Nanobody substitutions against the Rho guanine nucleotide exchange factor 9 PH domain

Target, the PH domain of rat Rho guanine nucleotide exchange factor 9: ELIYTGEMAWIYQPYGRNQQRVFFLFDHQMVLCKKDLIRRDILYYKGRIDMDKYEVIDIEDGRDDDFNVSMKNAFKLHNKETEEVHLFFAKKLEEKIRWLRAFREERK

Starting nanobody, numbered sequentially along the chain: QVQLVETGGGLVQPGGSLRLSCTASGFKSSYNENTWYRQAPGKQRELVAVIFDFNNSINYTDSVRGRFTISRDNTKNMVYLQMNSLKPEDTAVYYCNVDDGGSWGQGTQVTVSS

Structure prediction before any mutation:
């Protein structure tokens, strides 16, 4: 069942580059897609995150020395076993809060 | 329905401090989310601060970061907003909320003026 969906900027630690993706949060997984450059209603599947392996960690606005970037409206998913990190940036504080509420729902 | 009571507002000069308190009705020992909002006359209500239990998340709107602190005392079923270095633009009616609910208290007026 789809819990929440939205667009966010995203950085995956091994690659380190900021990318825009559309995310779909379901029970146990989050799917990420890329919008087509021309037909913006077309989405390409780009991967999934196994939510059972990640913890949701809030990030204070400000610089994060681990990623050497300025943080605004950010949070991350951290895999405790592999130390993999997905870093997310919402456009507004309200969007960040909606995502955190959605993750709370997923954890039930 | 939850009942919310905000207290601690008042008139204060710029640079002053106030501590707001929020009491939620009922005897639930855990609310997943506690928030403070504010609304100035003629403006839309805006989010000020939020605390989530499930991941120890605390967030503030940009205009209050570093000056306001949200906290919670579960033993007293109280939520607080410590407001330091107050500015005239902080003048508003402040409201608390729990679990993104649709019920609102009467709020507490904060006025920052010389």
């Amino acid at each position: 069942e789809l819990i929440y969906t939205g667009e966010m900027a995203w950085i995956y630690q091994p690659y380190g580059r900021n990318q825009q993706r559309v995310f779909f949060l379901f029970d146990h997984q989050m799917v990420l897609c890329k919008k087509d450059l021309i037909r913006r209603d077309i989405l390409y599947y780009k991967g999934r995150i196994d939510m059972d392996k990640y913890e949701v960690i809030d990030i204070e606005d400000g610089r994060d020395d681990d990623f050497n970037v300025s943080m605004k409206n950010a949070f991350k998913l951290h895999n405790k076993e592999t130390e993999e990190v997905h870093l997310f940036f919402a456009k507004k504080l309200e969007e960040k809060i909606r995502w955190l509420r959605a993750f709370r729902e997923e954890r039930k | 329905q939850v009942q919310l009571v905000e207290t601690g507002g008042g008139l204060v000069q710029p640079g002053g401090s106030l501590r707001l308190s929020c009491t939620a009705s009922g005897f639930k020992s855990s609310y997943n989310e506690n928030t403070w909002y504010r609304q100035a006359p003629g403006k839309q209500r805006e989010l000020v601060a939020v605390i989530f239990d499930f991941n120890n998340s605390i967030n503030y709107t940009d205009s209050v970061r570093g000056r306001f602190t949200i906290s919670r005392d579960n033993t007293k079923n109280m939520v607080y907003l410590q407001m330091n270095s107050l500015k005239p633009e902080d003048t508003a009616v402040y409201y608390c909320n729990v679990d993104d609910g649709g019920s609102w208290g009467q709020g507490t007026q904060v006025t920052v003026s010389s």

Every structure and every effect on binding described here comes from computation rather than measurement.

1. Q: What does N32Y+S57F, in CDR1 and CDR2, do to the starting design? A: Predicted affinity is much lower. Binder Asn32 only grazes target Arg104, but Ser57 hydrogen-bonds to target Asp58, which a phenylalanine side chain cannot do. That loss may matter, though the mutant cannot be placed reliably. The starting design remains the template, the best design so far.

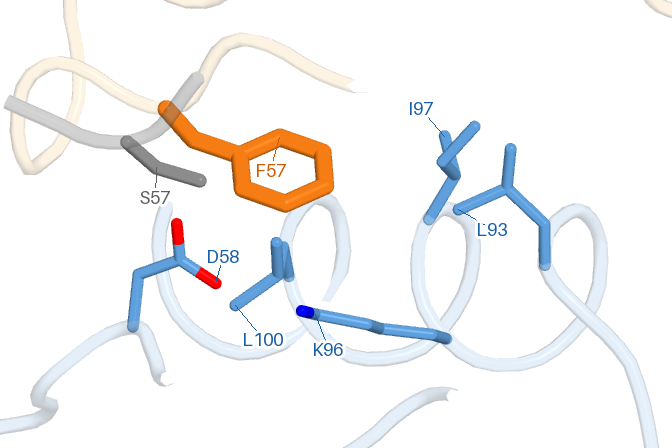
S57F near target Asp58, Lys96 and Ile97, with the old side chain gray, the new one orange and target residues blue. Only one of the repeated predictions is pictured each time, with dashes for its possible hydrogen bonds; the text counts only contacts that most of the models share.

2. Q: How does F52L in CDR2 fare? A: Predicted binding is stronger. Binder Phe52 lies against target Ile97, Leu100, Arg101 and Arg104 on a helix, whereas leucine packs only against Leu100. The contacts alone do not explain the gain, though a smaller hydrophobic group may fit more easily. This mutant becomes the template.

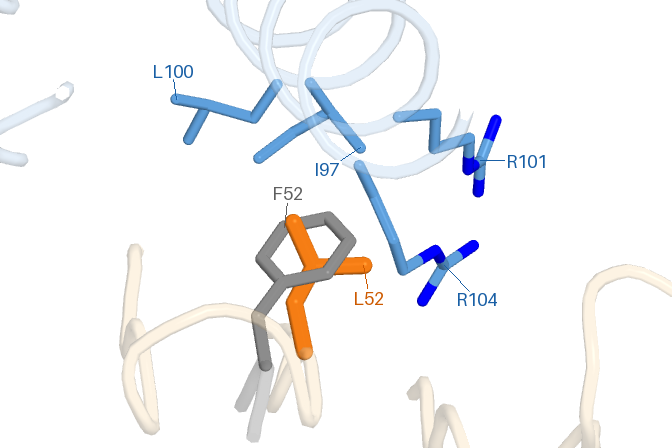
F52L beside target Ile97, Leu100, Arg101 and Arg104.

3. Q: What happens with E33W+L52D? A: The pair is strongly disfavored by the calculation, and no dependable complex emerges. Tryptophan cannot make the salt bridges from binder Glu33 to target Arg101 and Arg104, and aspartate brings charge where Leu52 meets hydrophobic target Leu100. Either could be responsible, and neither is kept.

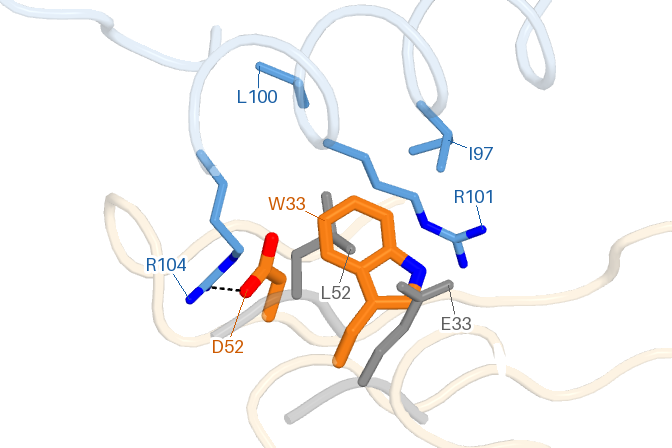
E33W+L52D with target Ile97, Leu100, Arg101 and Arg104.

4. Q: What is the effect of E33N+I58L? A: It is expected to reduce affinity sharply, and is dropped. Asparagine removes the charge facing the two target arginines, while binder Ile58 has only marginal contact with target Asp58. The lost charge seems the likelier cause, but the substitutions are not separated and the binding arrangement is uncertain.

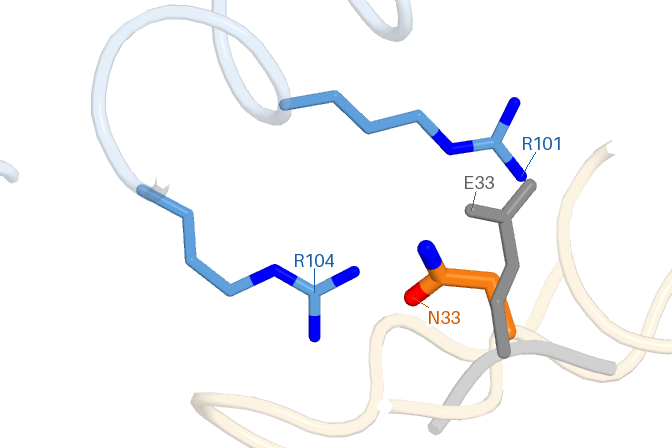
E33N opposite target Arg101 and Arg104.

5. Q: What about N59S in CDR2? A: Predicted binding is far weaker. Binder Asn59 hydrogen-bonds to target Asp58 and Lys96 and rests against Leu93 and Ile97. Its amide can both donate and accept, and serine is probably too short to span those partners. The mutant has no trustworthy placement, and Asn59 stays.

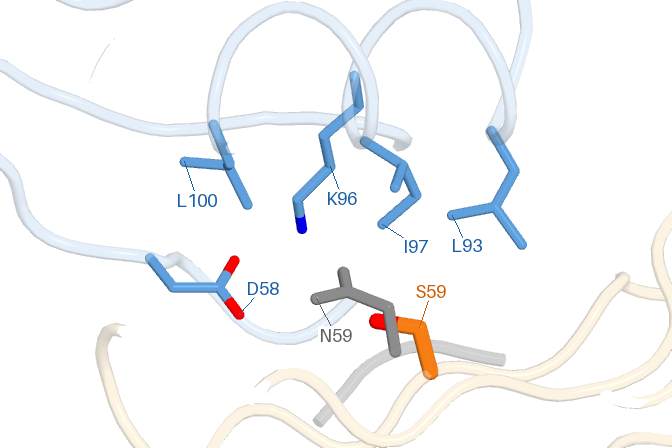
N59S among target Asp58, Leu93, Lys96 and Ile97.

6. Q: How does F54E+S57L compare with the template? A: Predicted affinity is much lower, with no reliable bound structure. Binder Phe54 covers target Val56, Phe103, Arg104 and Arg107; glutamate might suit the arginines but hardly the hydrophobic pair. Leucine also lacks the hydroxyl that Ser57 offers target Asp58. Both substitutions are discarded.

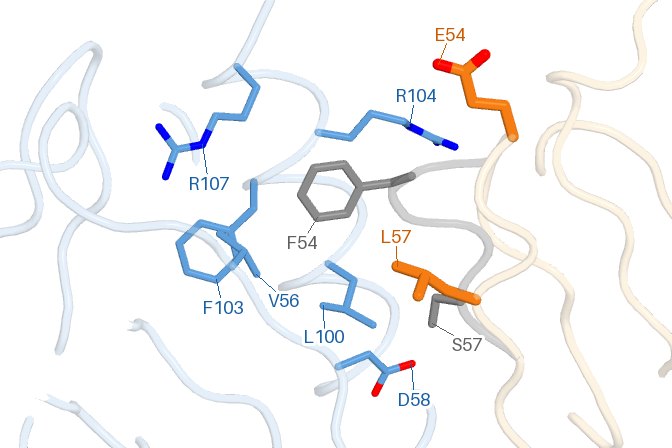
F54E+S57L laid onto the earlier design's pose, near target Val56, Asp58, Phe103, Arg104 and Arg107.

7. Q: What comes of F54V+N55A in CDR2? A: It is expected to enhance affinity. Binder Val54 trades the ring's broad coverage for target Leu100 and Arg104. Ala55 gives up asparagine's hydrogen bond to the target Val56 backbone and instead packs along Val56, Ile57 and Asp58. Binder Asn32 also settles against target Arg104. Both substitutions enter the template.

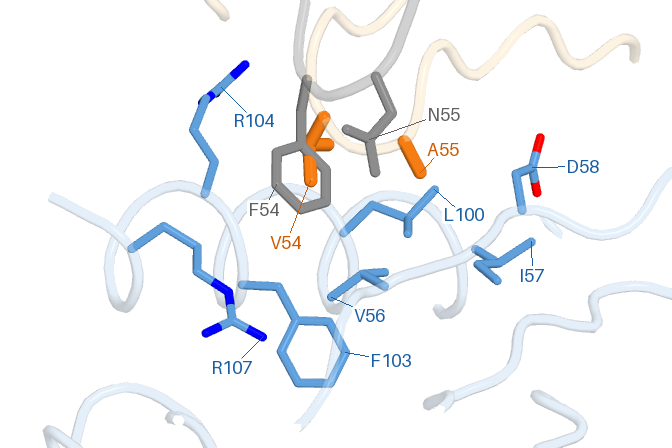
F54V+N55A with target Val56, Ile57, Asp58, Leu100 and Arg104.

8. Q: What does A55N+D99Y, in CDR2 and CDR3, do? A: Predicted binding is much weaker, so the template stands. Binder Asn55 only skims the target stretch that alanine packs against, and Tyr99, replacing an aspartate with no stable contact, scarcely reaches target Arg104. Binder Asp53 now meets Arg104, but Asn32 and Val54 lose their packing.

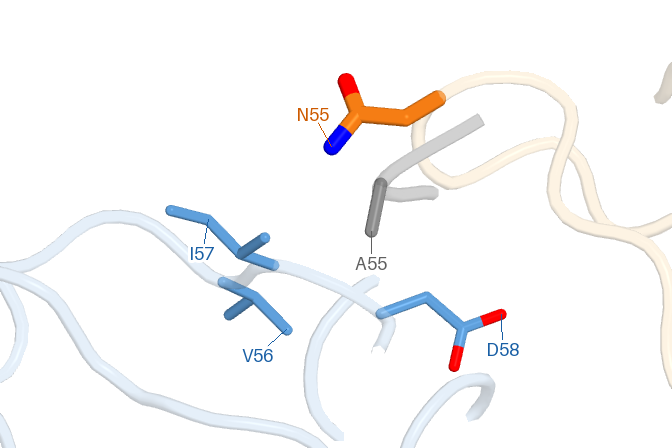
A55N beside target Val56, Ile57 and Asp58.

9. Q: How does L52I+I58E turn out? A: The calculation strongly disfavors it, and it is set aside. Relative to leucine, binder Ile52 keeps target Leu100 but exchanges Ile97 for Arg101 and Arg104, while binder Ala55 loses target Val56. Binder Glu58 stays peripheral, though near the like-charged target Asp58. Altered branching or repulsion could be to blame.

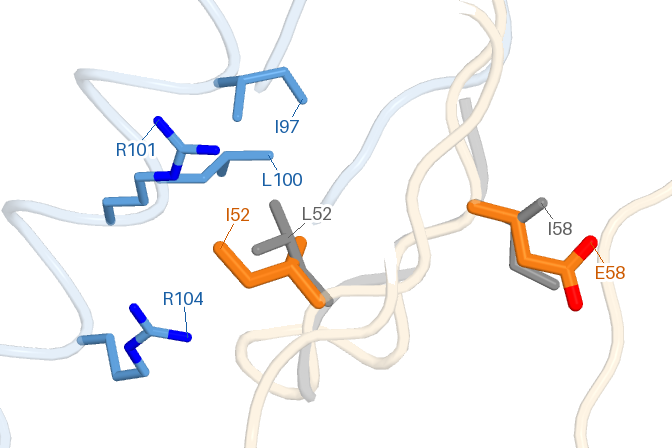
L52I from L52I+I58E, with target Ile97, Leu100, Arg101 and Arg104.

10. Q: What does A55N do alone? A: Predicted affinity is far lower. Binder Asn55 regains its hydrogen bond to the target Val56 backbone, and Val54 picks up Val56 too, but alanine's packing is lost, as is binder Asn32's contact with target Arg104. Packing apparently outweighs that bond, suggesting N55A contributes to mutant 7's gain. Ala55 stays.

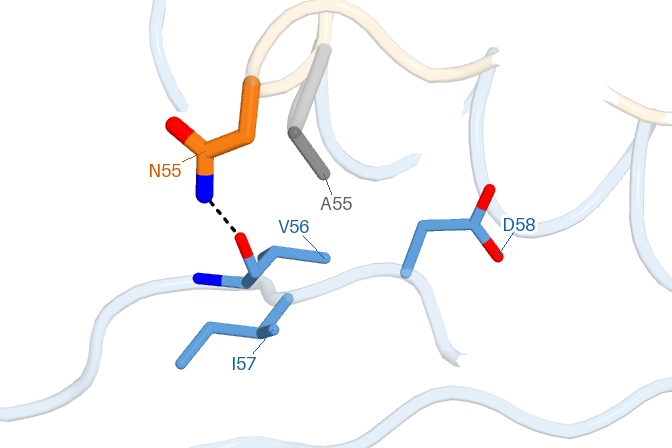
A55N with target Val56, Ile57 and Asp58.

11. Q: How does N59S behave on the current template? A: It is again expected to reduce affinity greatly. Binder Ser59 holds only target Leu93, losing Ile97 and the hydrogen bonds to Asp58 and Lys96. This supports the idea that serine lacks the reach, and asparagine is retained.

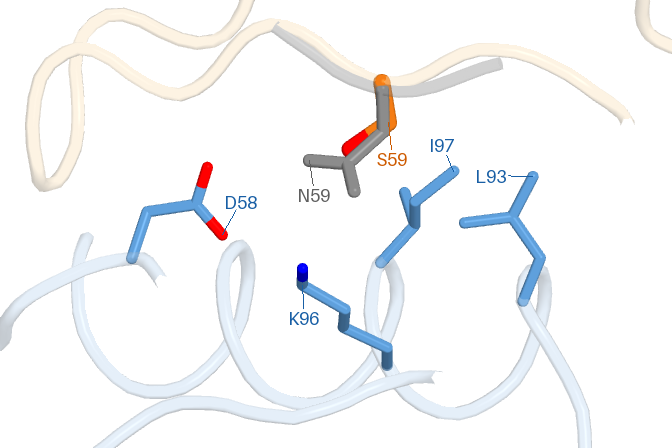
N59S near target Asp58, Leu93, Lys96 and Ile97.

12. Q: What is the result of V54F+D100A? A: Predicted affinity is higher. Binder Phe54 leaves target Leu100 but again spans Val56, Phe103, Arg104 and Arg107. In CDR3, Ala100 forfeits aspartate's salt bridge to target Arg101, and binder Asn32 and Ala55 lose packing. The ring may outweigh these losses, though neither substitution is tested alone. Both are carried forward.

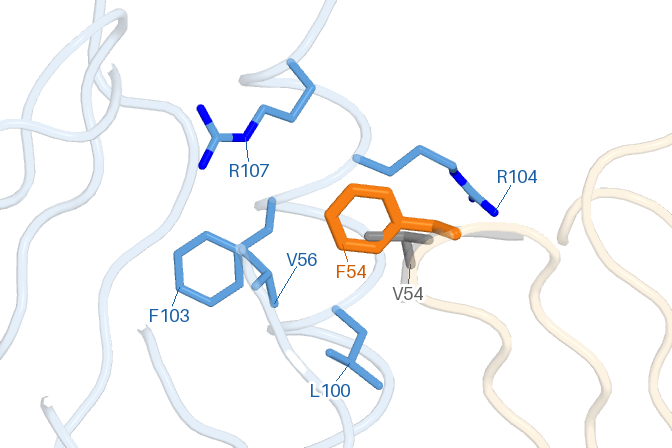
V54F against target Val56, Phe103, Arg104 and Arg107.

13. Q: What about A55L? A: Predicted binding is essentially unchanged. Binder Ala55 now only brushes target Val56 and Asp58, whereas leucine packs against both and Leu100. There seems to be room for bulk, but the added contact brings no clear benefit, so the template keeps alanine.

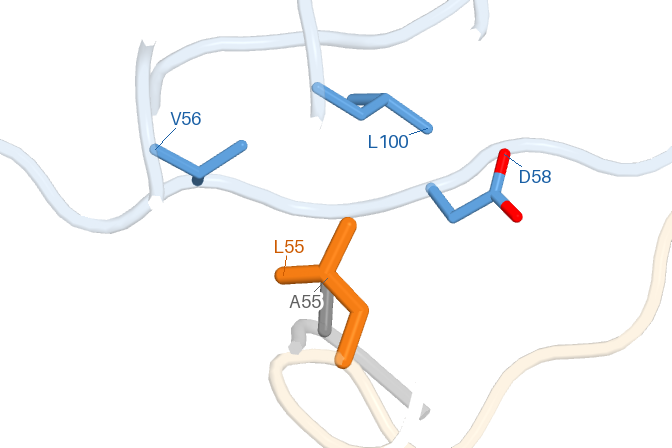
A55L with target Val56, Asp58 and Leu100.

14. Q: How does E33R+I58P fare? A: It is heavily disfavored by the calculation and is not adopted. Binder Arg33 would face target Arg101 and Arg104 with like charge in place of salt bridges, and proline could distort the CDR2 backbone. Without a credible complex, both explanations remain tentative.

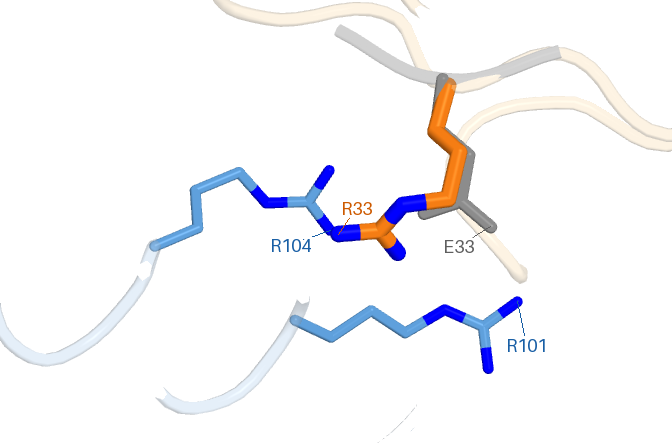
E33R laid onto the earlier design's pose, facing target Arg101 and Arg104.

15. Q: What happens with N32Y+A55Y? A: Predicted binding is stronger. Binder Tyr32 packs on target Arg104, which asparagine only grazes. Tyr55 goes beyond alanine's light touch, packing against target Val56, Asp58 and Leu100 and hydrogen-bonding to the backbone of Leu100 and Arg104. These gains apparently offset lost contacts: binder Glu33 with target Arg104, Leu52 with Leu100, and Phe54 with Val56. The tyrosines join the template together, their shares unknown.

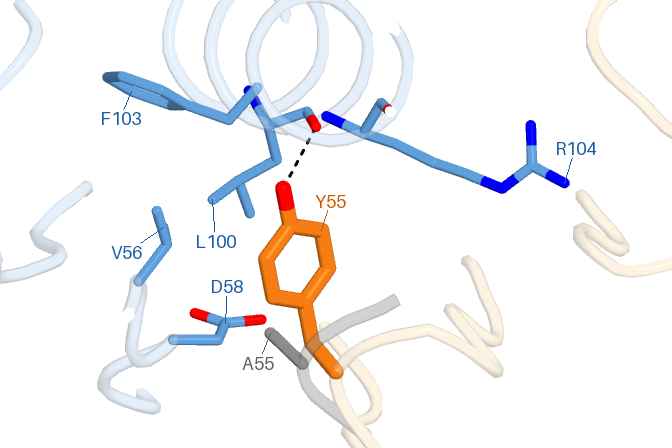
A55Y among target Val56, Asp58, Leu100 and Arg104.

16. Q: What is the effect of Y32H+S57N? A: Predicted affinity is much lower. Binder His32 loses tyrosine's hold on target Arg104, while Asn57 preserves serine's hydrogen bond and packing with target Asp58. This points toward position 32 without clearing position 57, and the template is unchanged.

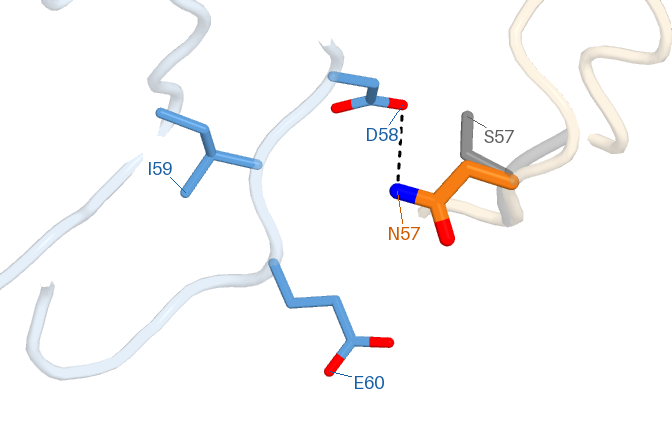
S57N near target Asp58, Ile59 and Glu60.

17. Q: What does D53A+A100D do? A: The calculation shows no real preference. Binder position 53 has no lasting target contact either way. Asp100 adds a salt bridge to target Arg101, against which Ala100 now packs. That bridge appears dispensable, unless D53A masks a benefit. Neither substitution is kept.

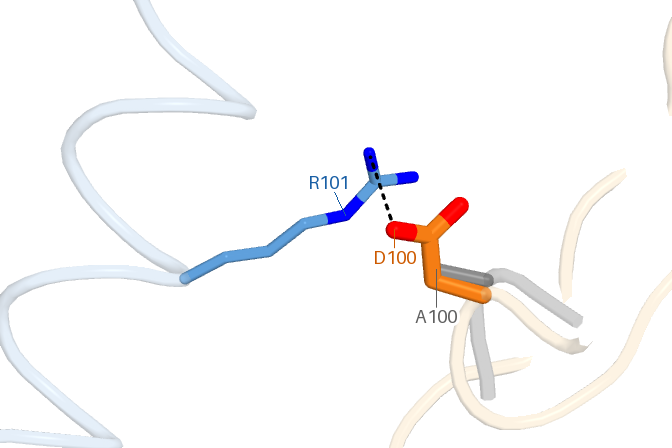
A100D beside target Arg101.

18. Q: How does N59Q compare? A: It is expected to reduce affinity substantially. Binder Gln59 keeps the hydrogen bond to target Asp58 but loses the one to Lys96, along with packing on Leu93 and Ile97. Binder Glu33 gains packing on target Arg101, evidently too little to compensate. An extra methylene seems to misplace the amide, so Asn59 stays.

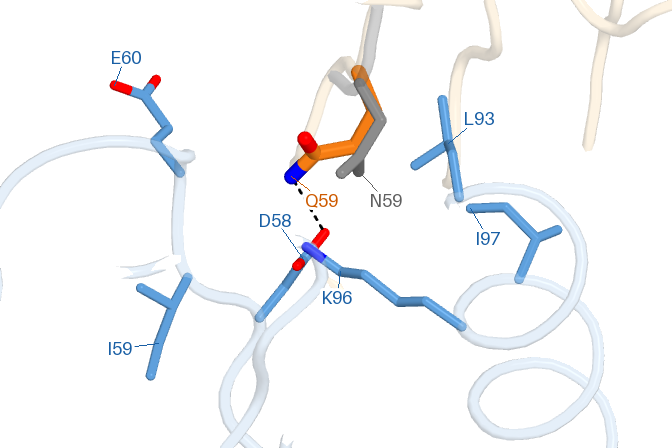
N59Q with target Asp58, Leu93, Lys96 and Ile97.

The best design overall is mutant 15, which differs from the start by N32Y+F52L+N55Y+D100A. Its interface is modelled confidently, and its predicted affinity is far higher than the starting design's.

Final sequence: QVQLVETGGGLVQPGGSLRLSCTASGFKSSYYENTWYRQAPGKQRELVAVILDFYNSINYTDSVRGRFTISRDNTKNMVYLQMNSLKPEDTAVYYCNVDAGGSWGQGTQVTVSS

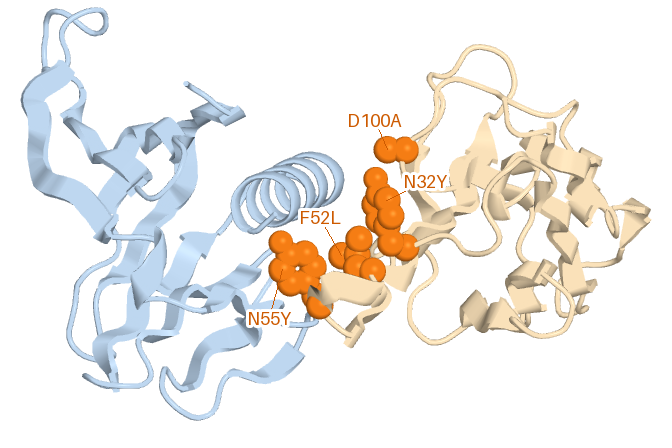
The final complex, with the target pale blue, the binder pale orange and side chains that differ from the start as orange spheres.

Against this target, the predictions favor a binder that grips the helical face from Leu93 to Arg107 and the neighboring strand at Val56 and Asp58. Binder position 59 is the clearest requirement: asparagine links target Asp58 and Lys96, and both shorter serine and longer glutamine fare much worse. Leucine is preferred to phenylalanine at binder position 52. Aromatic side chains at 32, 54 and 55 cover target Arg104, Arg107 and the surface around Leu100, although their support comes from paired substitutions.

The predictions also favor keeping binder Glu33 opposite target Arg101 and small, polar Ser57 on target Asp58; every replacement scores poorly, though always alongside another change. The framework contributions go untested: binder Leu47 meets target Leu93 and Glu94, while binder Asp62 and Arg65 form salt bridges with target Lys72 and Asp61, respectively. An acid at binder position 100 appears optional. The calculations argue for avoiding asparagine at 55 and any change of length at 59 and, less firmly, acids at 52 or 54 and loss of the negative charge at 33.